# Minibinder variants against a Streptomyces carrier domain-containing protein

The target is a carrier domain-containing protein from Streptomyces.

Target sequence: MEYLGATVEELRELPPHEFRKAVEALVAQEFRTALYMTEDEELPLDVGFFDLGLTSLRLSDIKQVLETRLQQEIDIAVLFRRPTVGQLIDYLSGE

Starting binder sequence: SLVRVVRRIKDAIMRIIKTAAALAKASGDPARYEPVLDRLTEIYFHVAVLYDQLREEEARRRARQ

The predicted pose of the binder on its target:
């Protein structure tokens, strides 16, 4: 199933395992786009957002996109306490 | 300049956060102070975004010259 085209309603109906996969796909897409990476490039999941070269402004843009796609507010403090892509995926997936 | 003023404010907020974190650690119960640190971090983030916006606008002005 291709999660990148799913509506939020379709995502909310997914079982927890599939919901996590959808979150992984959505988050990775936004970070790859912001970092000018191709689909073939491996996105580091354990490197801090600012160590990847993101500015606060770019991270804010990503946050807004993800909040819109998931209809879920993302706590700014969480982004600083858990500052990696993998940690953000865990947060958004309910972990 | 406006960029430099906002940078100074951003840096001052970070110093406040570091002081608050040190006080929380010294208290022996740092989890109790987490809501305060979270709110300060939110303030910092908003100012840092403003700083980045002003820097990008300055860069765009120079590119048009």
């Amino acid at each position: 199933m291709e999660y990148l085209g799913a509506t939020v309603e379709e995502l909310r109906e997914l079982p927890p395992h599939e919901f996590r996969k959808a979150v992984e796909a959505l988050v990775a897409q936004e970070f790859r786009t912001a970092l000018y990476m191709t689909e073939d490039e491996e996105l580091p999941l354990d490197v801090g957002f600012f160590d990847l070269g993101l500015t606060s402004l770019r991270l804010s843009d990503i946050k807004q996109v993800l909040e819109t796609r998931l209809q879920q507010e993302i706590d700014i403090a969480v982004l600083f306490r858990r500052p990696t892509v993998g940690q953000l995926i865990d947060y958004l997936s309910g972990e | 300049s406006l960029v430099r003023v906002v940078r100074r404010i951003k840096d001052a907020i970070m110093r406040i956060i570091k002081t608050a974190a040190a006080l929380a650690k010294a208290s022996g119960d740092p989890a109790r102070y987490e809501p305060v640190l979270d709110r300060l971090t939110e303030i910092y983030f908003h100012v840092a975004v403003l700083y980045d916006q002003l820097r990008e606008e300055e860069a765009r002005r120079r590119a048009r010259q």

All structures and effects described here come from computational prediction, not measurement.

## Asp38→Tyr

Asp38→Tyr, in the binder's second helix, is predicted to be damaging. Asp38 rests against target Ala77 and forms a salt bridge with target Arg81, whereas the variant cannot be placed reliably. Trading the negative charge for a bulky ring is a likely cause.

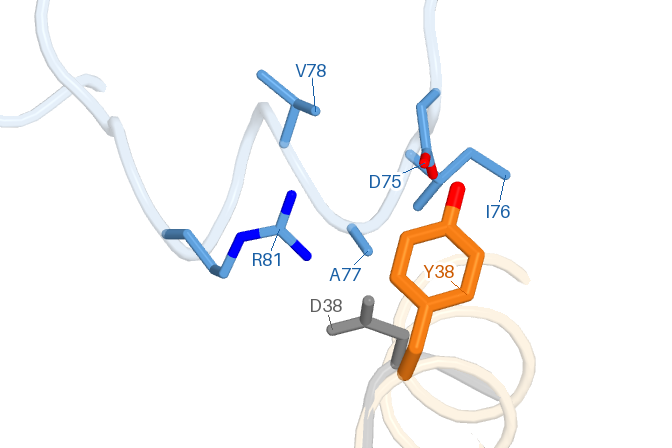
Asp38→Tyr overlaid on the earlier pose near target Ala77 and Arg81, with the old side chain gray, the new one orange and target residues blue. The close-ups each come from a single predicted structure, whose polar contacts are dashed; the text counts only contacts that most of the models share.

## Arg39→Lys

The prediction for Arg39→Lys, also in helix 2, is damaging. Arg39 only grazes target Asp75 and lysine keeps its charge, so the contacts do not explain why the binding mode becomes uncertain. The starting design remains the current lead.

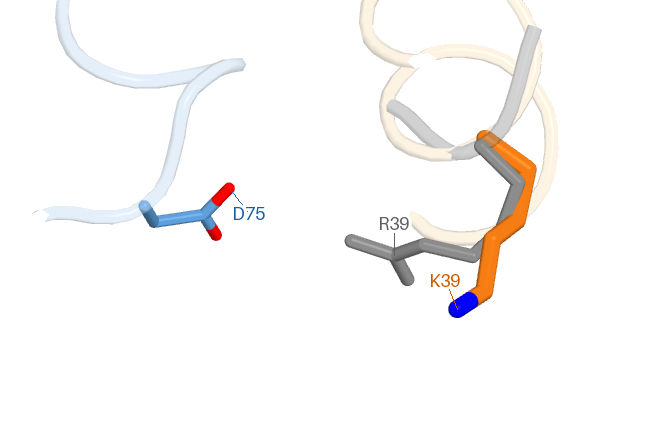
Arg39→Lys beside target Asp75.

## Tyr44→His

Tyr44→His in helix 2 is predicted to be strongly advantageous. Tyr44 lies against target Phe80, while the smaller His44 has no lasting contact with the target, and binder Glu34 also loses its salt bridge to target Arg81. These losses do not account for the gain, although they suggest that both contacts are dispensable. This variant becomes the current lead.

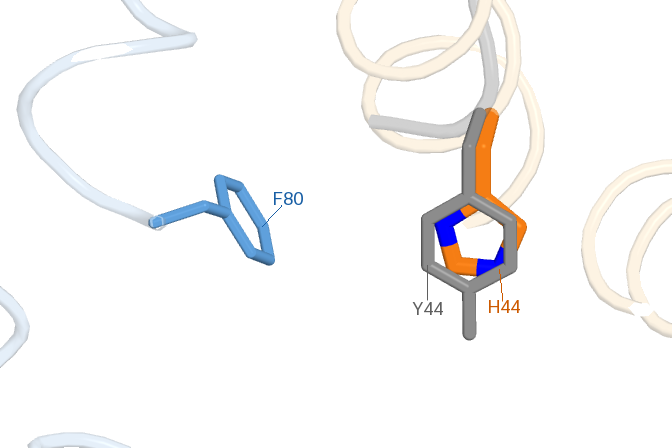
Tyr44→His beside target Phe80.

## Glu42→Asn, Val49→Ile and Glu56→Leu

Together, Glu42→Asn, Val49→Ile and Glu56→Leu are predicted to be severely damaging. In the current lead, Glu42 meets target Ile76 close to the like-charged Asp75, and Val49 sits on target Ser56, Leu57 and Ser60. Binder Glu56 touches target Leu57 and pairs with Arg58. The variant has no dependable placement; a lost salt bridge or crowding at position 49 could contribute, but neither is tested alone.

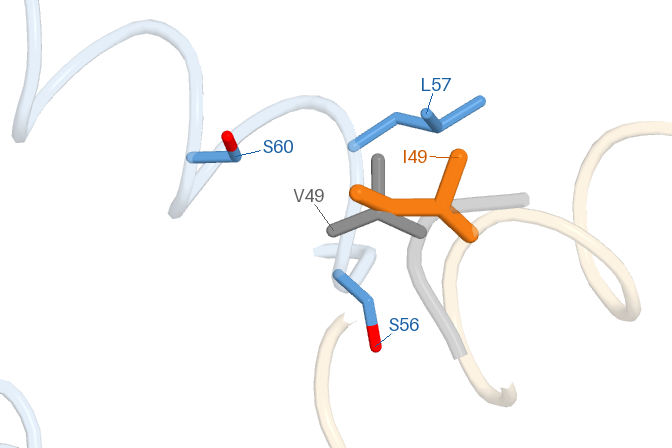
Val49→Ile with target Ser56, Leu57 and Ser60.

## Ala21→Glu

In helix 1, Ala21→Glu is predicted to be tolerated, with essentially no change. Neither side chain makes persistent contact with the target, which may be why the added charge matters little. The current lead keeps Ala21.

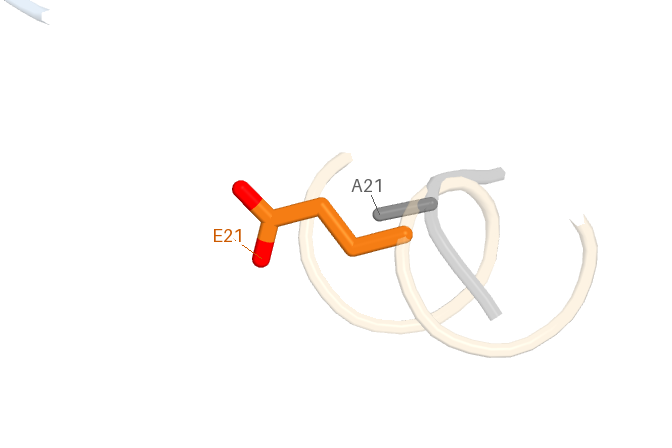
Ala21→Glu, with no target residue near enough to draw.

## His46→Ala, Asp52→Ser and Ala59→Arg

A heavily damaging effect is predicted for His46→Ala, Asp52→Ser and Ala59→Arg combined. His46 contacts target Ile76, Asp52 hydrogen-bonds to the backbone of target Ser56 and Leu57, and Ala59 has no regular partner. The variant's position on the target is unresolved. A carboxylate suits backbone NH groups at the start of a helix, and the short, neutral serine may be a poor substitute, though the other mutations could also be responsible.

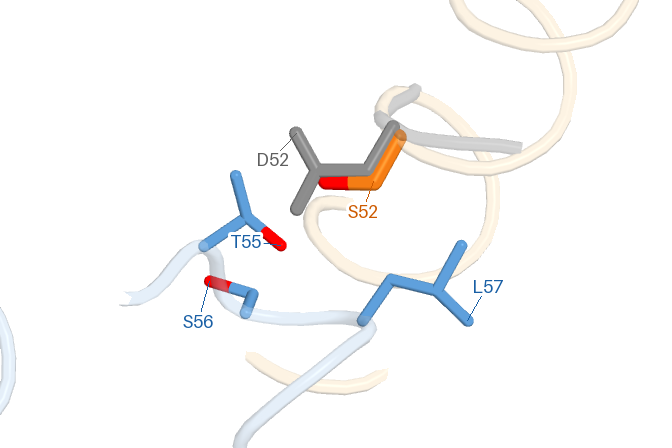
Asp52→Ser overlaid on the earlier pose, with target Thr55, Ser56 and Leu57.

## Phe45→Trp

Phe45→Trp is predicted to be highly damaging. Phe45 lies in the middle of the helix 2 binding face, nestled among target Ser56, Ser60, Ile76 and Phe80. With tryptophan, no reliable complex emerges, perhaps because the larger ring does not fit this space.

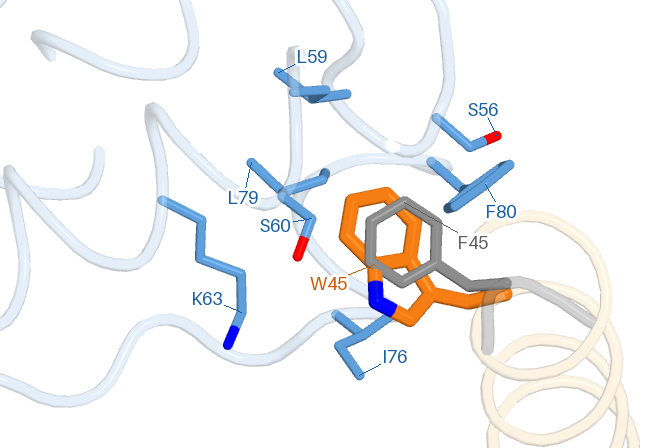
Phe45→Trp amid target residues including Ser56, Ser60, Ile76 and Phe80.

## Phe45→Ile

Predictions mark Phe45→Ile as severely damaging. Isoleucine is hydrophobic but shorter and branched, and the variant finds no well-defined arrangement against the surface that the phenyl ring covers. Since a larger and a smaller side chain both fare badly, the site appears to select for shape.

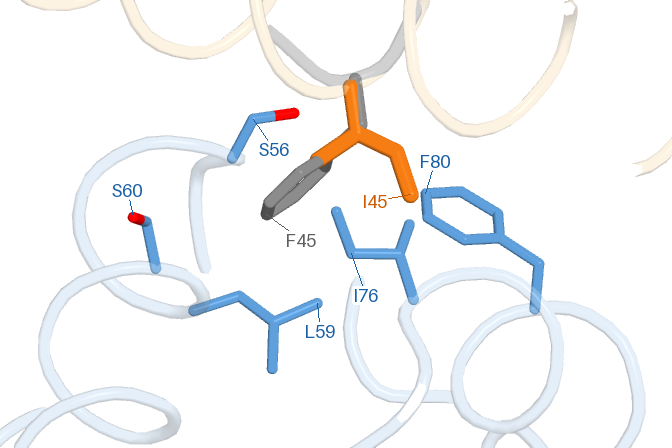
Phe45→Ile overlaid on the earlier pose, with target Ser56, Leu59, Ser60, Ile76 and Phe80.

## Glu42→Gln, Phe45→Ile and Asp52→Leu

The combination of Glu42→Gln, Phe45→Ile and Asp52→Leu is predicted to be very damaging. Glutamine removes the like charge near target Asp75, but leucine's side chain cannot make Asp52's hydrogen bonds, and the docking is uncertain. Ile45 alone causes a large drop, so little can be concluded about the other two mutations.

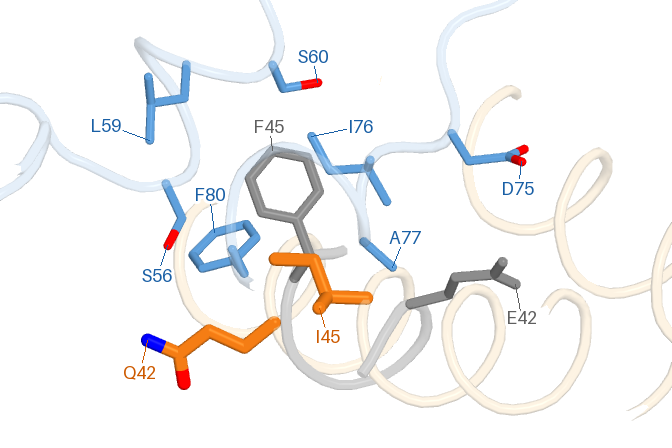
Phe45→Ile and Glu42→Gln near target Ser56, Ser60, Asp75, Ile76 and Phe80.

## Thr41→Ile

Thr41→Ile in helix 2 is predicted to be advantageous. Both side chains lean on target Phe80, but isoleucine replaces a hydroxyl with more hydrocarbon, which plausibly suits the aromatic ring better. Binder Phe45 no longer contacts Phe80, though it keeps its other partners. Ile41 joins His44 in the current lead.

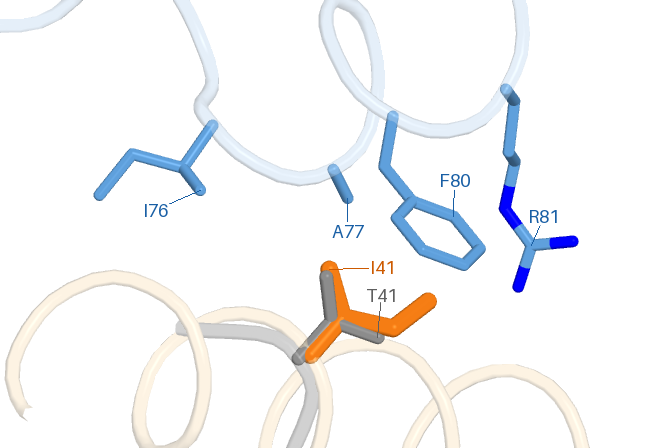
Thr41→Ile with target Ile76, Ala77, Phe80 and Arg81.

## Phe45→Ile in the Ile41 background

With Ile41 present, Phe45→Ile is predicted to be strongly damaging. Phe45 now contacts target Ser56, Ser60 and Ile76, and replacing it again leaves the binding mode undefined. The ring's value therefore seems to extend beyond its former contact with target Phe80.

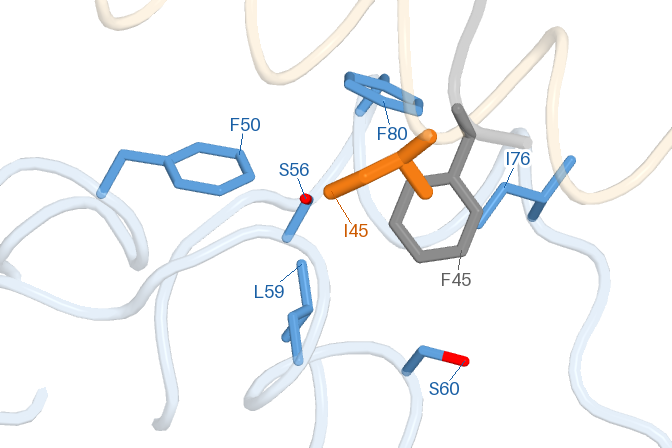
Phe45→Ile near target Phe50, Ser56, Leu59, Ser60, Ile76 and Phe80.

## Met14→Leu

For Met14→Leu in helix 1, the predicted effect is neutral and the mutation tolerated. Met14 rests on target Phe80, which the shorter leucine only brushes, so close packing from this position seems optional. The current lead retains methionine.

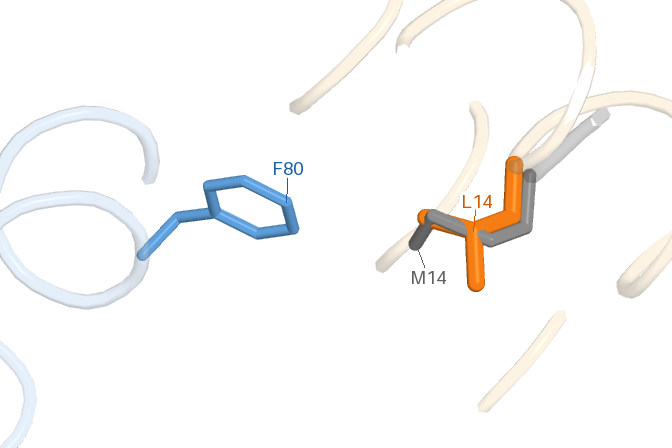
Met14→Leu beside target Phe80.

## Glu42→Ala, Asp52→Glu and Gln53→Glu

As a set, Glu42→Ala, Asp52→Glu and Gln53→Glu are predicted to be greatly damaging. The binder adopts a different pose, in which Ala42 and Glu53 lack the former contacts with target Ile76 and Leu57, respectively. Glu52 merely skims target Thr38, whereas Asp52 sits against target Thr55 and Leu57 and hydrogen-bonds to the Ser56 and Leu57 backbone. Length may matter as well as charge at position 52, but this variant does not isolate it.

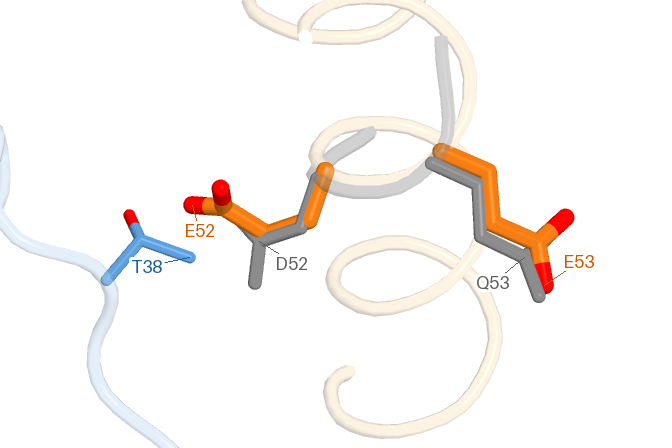
Asp52→Glu and Gln53→Glu with target Thr38, the old binder overlaid on the new pose.

## Ile41→Val, Glu42→Pro and Gln53→Thr

Ile41→Val, Glu42→Pro and Gln53→Thr are jointly predicted to be damaging. Val41 still meets target Phe80, but Pro42 and Thr53 make only marginal contact with target Ile76 and Leu57, respectively, and binder Asp38 loses its packing against target Ala77. The shorter side chains may loosen the interface, and proline may also strain helix 2.

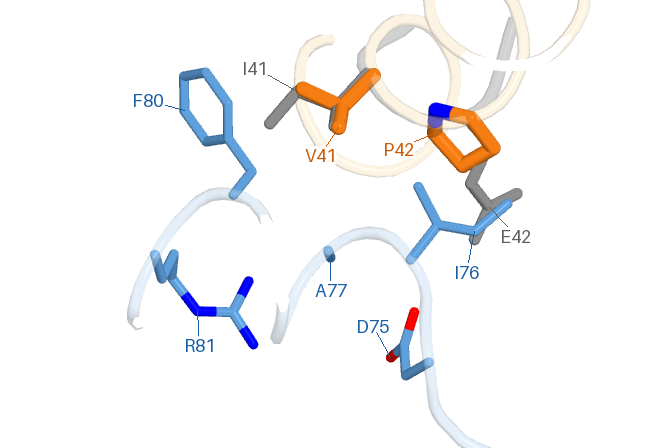
Ile41→Val and Glu42→Pro near target Asp75, Ile76, Ala77, Phe80 and Arg81.

## Asp38→Glu, Glu42→Leu and Phe45→Leu

The variant with Asp38→Glu, Glu42→Leu and Phe45→Leu is predicted to be severely damaging. It alters the binder's partners for target Arg81, Ile76 and Ser60 at once, and cannot be positioned with confidence. Losing the Phe45 ring is a plausible cause given the single mutations there, although the other changes may contribute.

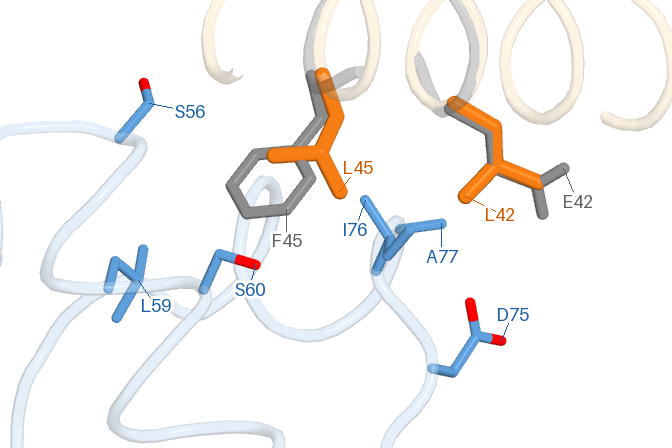
Phe45→Leu and Glu42→Leu overlaid on the earlier pose, near target Ser56, Ser60, Asp75 and Ile76.

## Val3→Thr, Ala21→Glu and Leu37→Val

An advantageous effect is predicted for Val3→Thr, Ala21→Glu and Leu37→Val together. Position 3, in helix 1, stays clear of the target, and Val37 in helix 2 grazes target Arg81 as leucine does. Glu21 now lightly touches target Phe80 and Arg81, while binder Ile41 gains contact with target Ala77. Closer seating and an acid near Arg81 may help, but Glu21 alone is neutral in an earlier lead, and no single mutation can be credited. All three are carried forward.

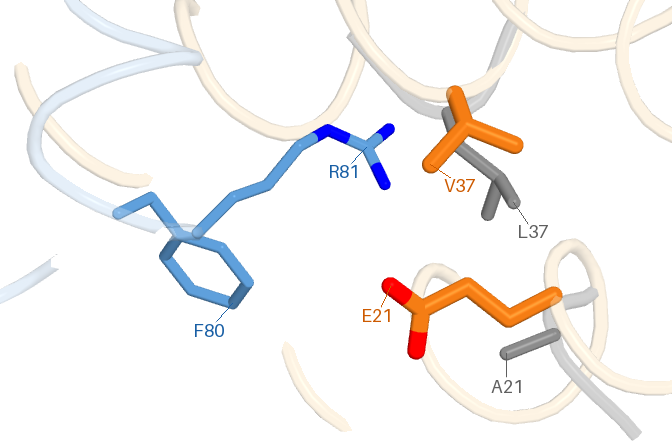
Ala21→Glu and Leu37→Val with target Phe80 and Arg81.

## Final design

The best design carries Val3→Thr, Ala21→Glu, Leu37→Val, Thr41→Ile and Tyr44→His. It is predicted to be far better than the start, with a confidently modelled interface.

Final binder sequence: SLTRVVRRIKDAIMRIIKTAEALAKASGDPARYEPVVDRLIEIHFHVAVLYDQLREEEARRRARQ

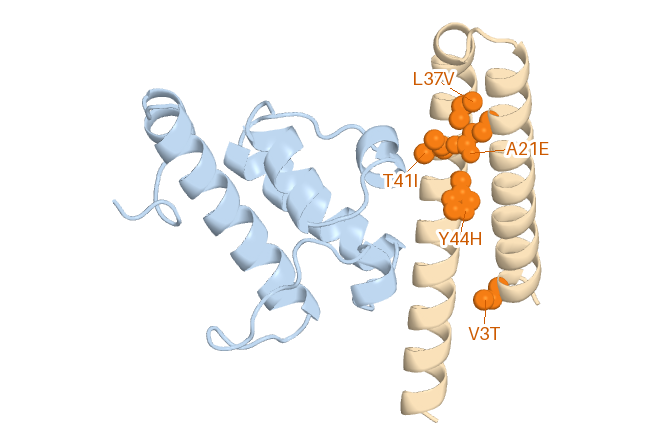
The final complex, with the target pale blue, the binder pale orange and side chains that differ from the start as orange spheres.

## What the target wants from a binder

The predictions favor a helix spanning two target patches, one from Thr55 to Ser60 and the other from Asp75 to Arg81. Between them, they favor phenylalanine at binder position 45, against target Ser56, Ser60 and Ile76. Target Ala77 and Phe80 are better served by isoleucine than threonine at binder position 41, with binder Met14 or Leu14 nearby. Histidine is strongly preferred to tyrosine at position 44, for reasons the contacts leave open.

Acidic binder residues hold both ends of the modelled interface: Asp38 pairs with target Arg81, Glu56 pairs with target Arg58, and Asp52 hydrogen-bonds to the target backbone at Ser56 and Leu57. Binder Val49 and Gln53 help cover target Leu57. Of these positions, only 38 is changed on its own, so the case for the others is less direct.

The predictions argue against tryptophan or isoleucine at binder position 45, tyrosine at 38 and lysine at 39. Binder Glu42 sits near the like-charged target Asp75, yet every variant replacing it fares worse. Because those variants all carry other mutations, whether relieving that repulsion would help remains unknown.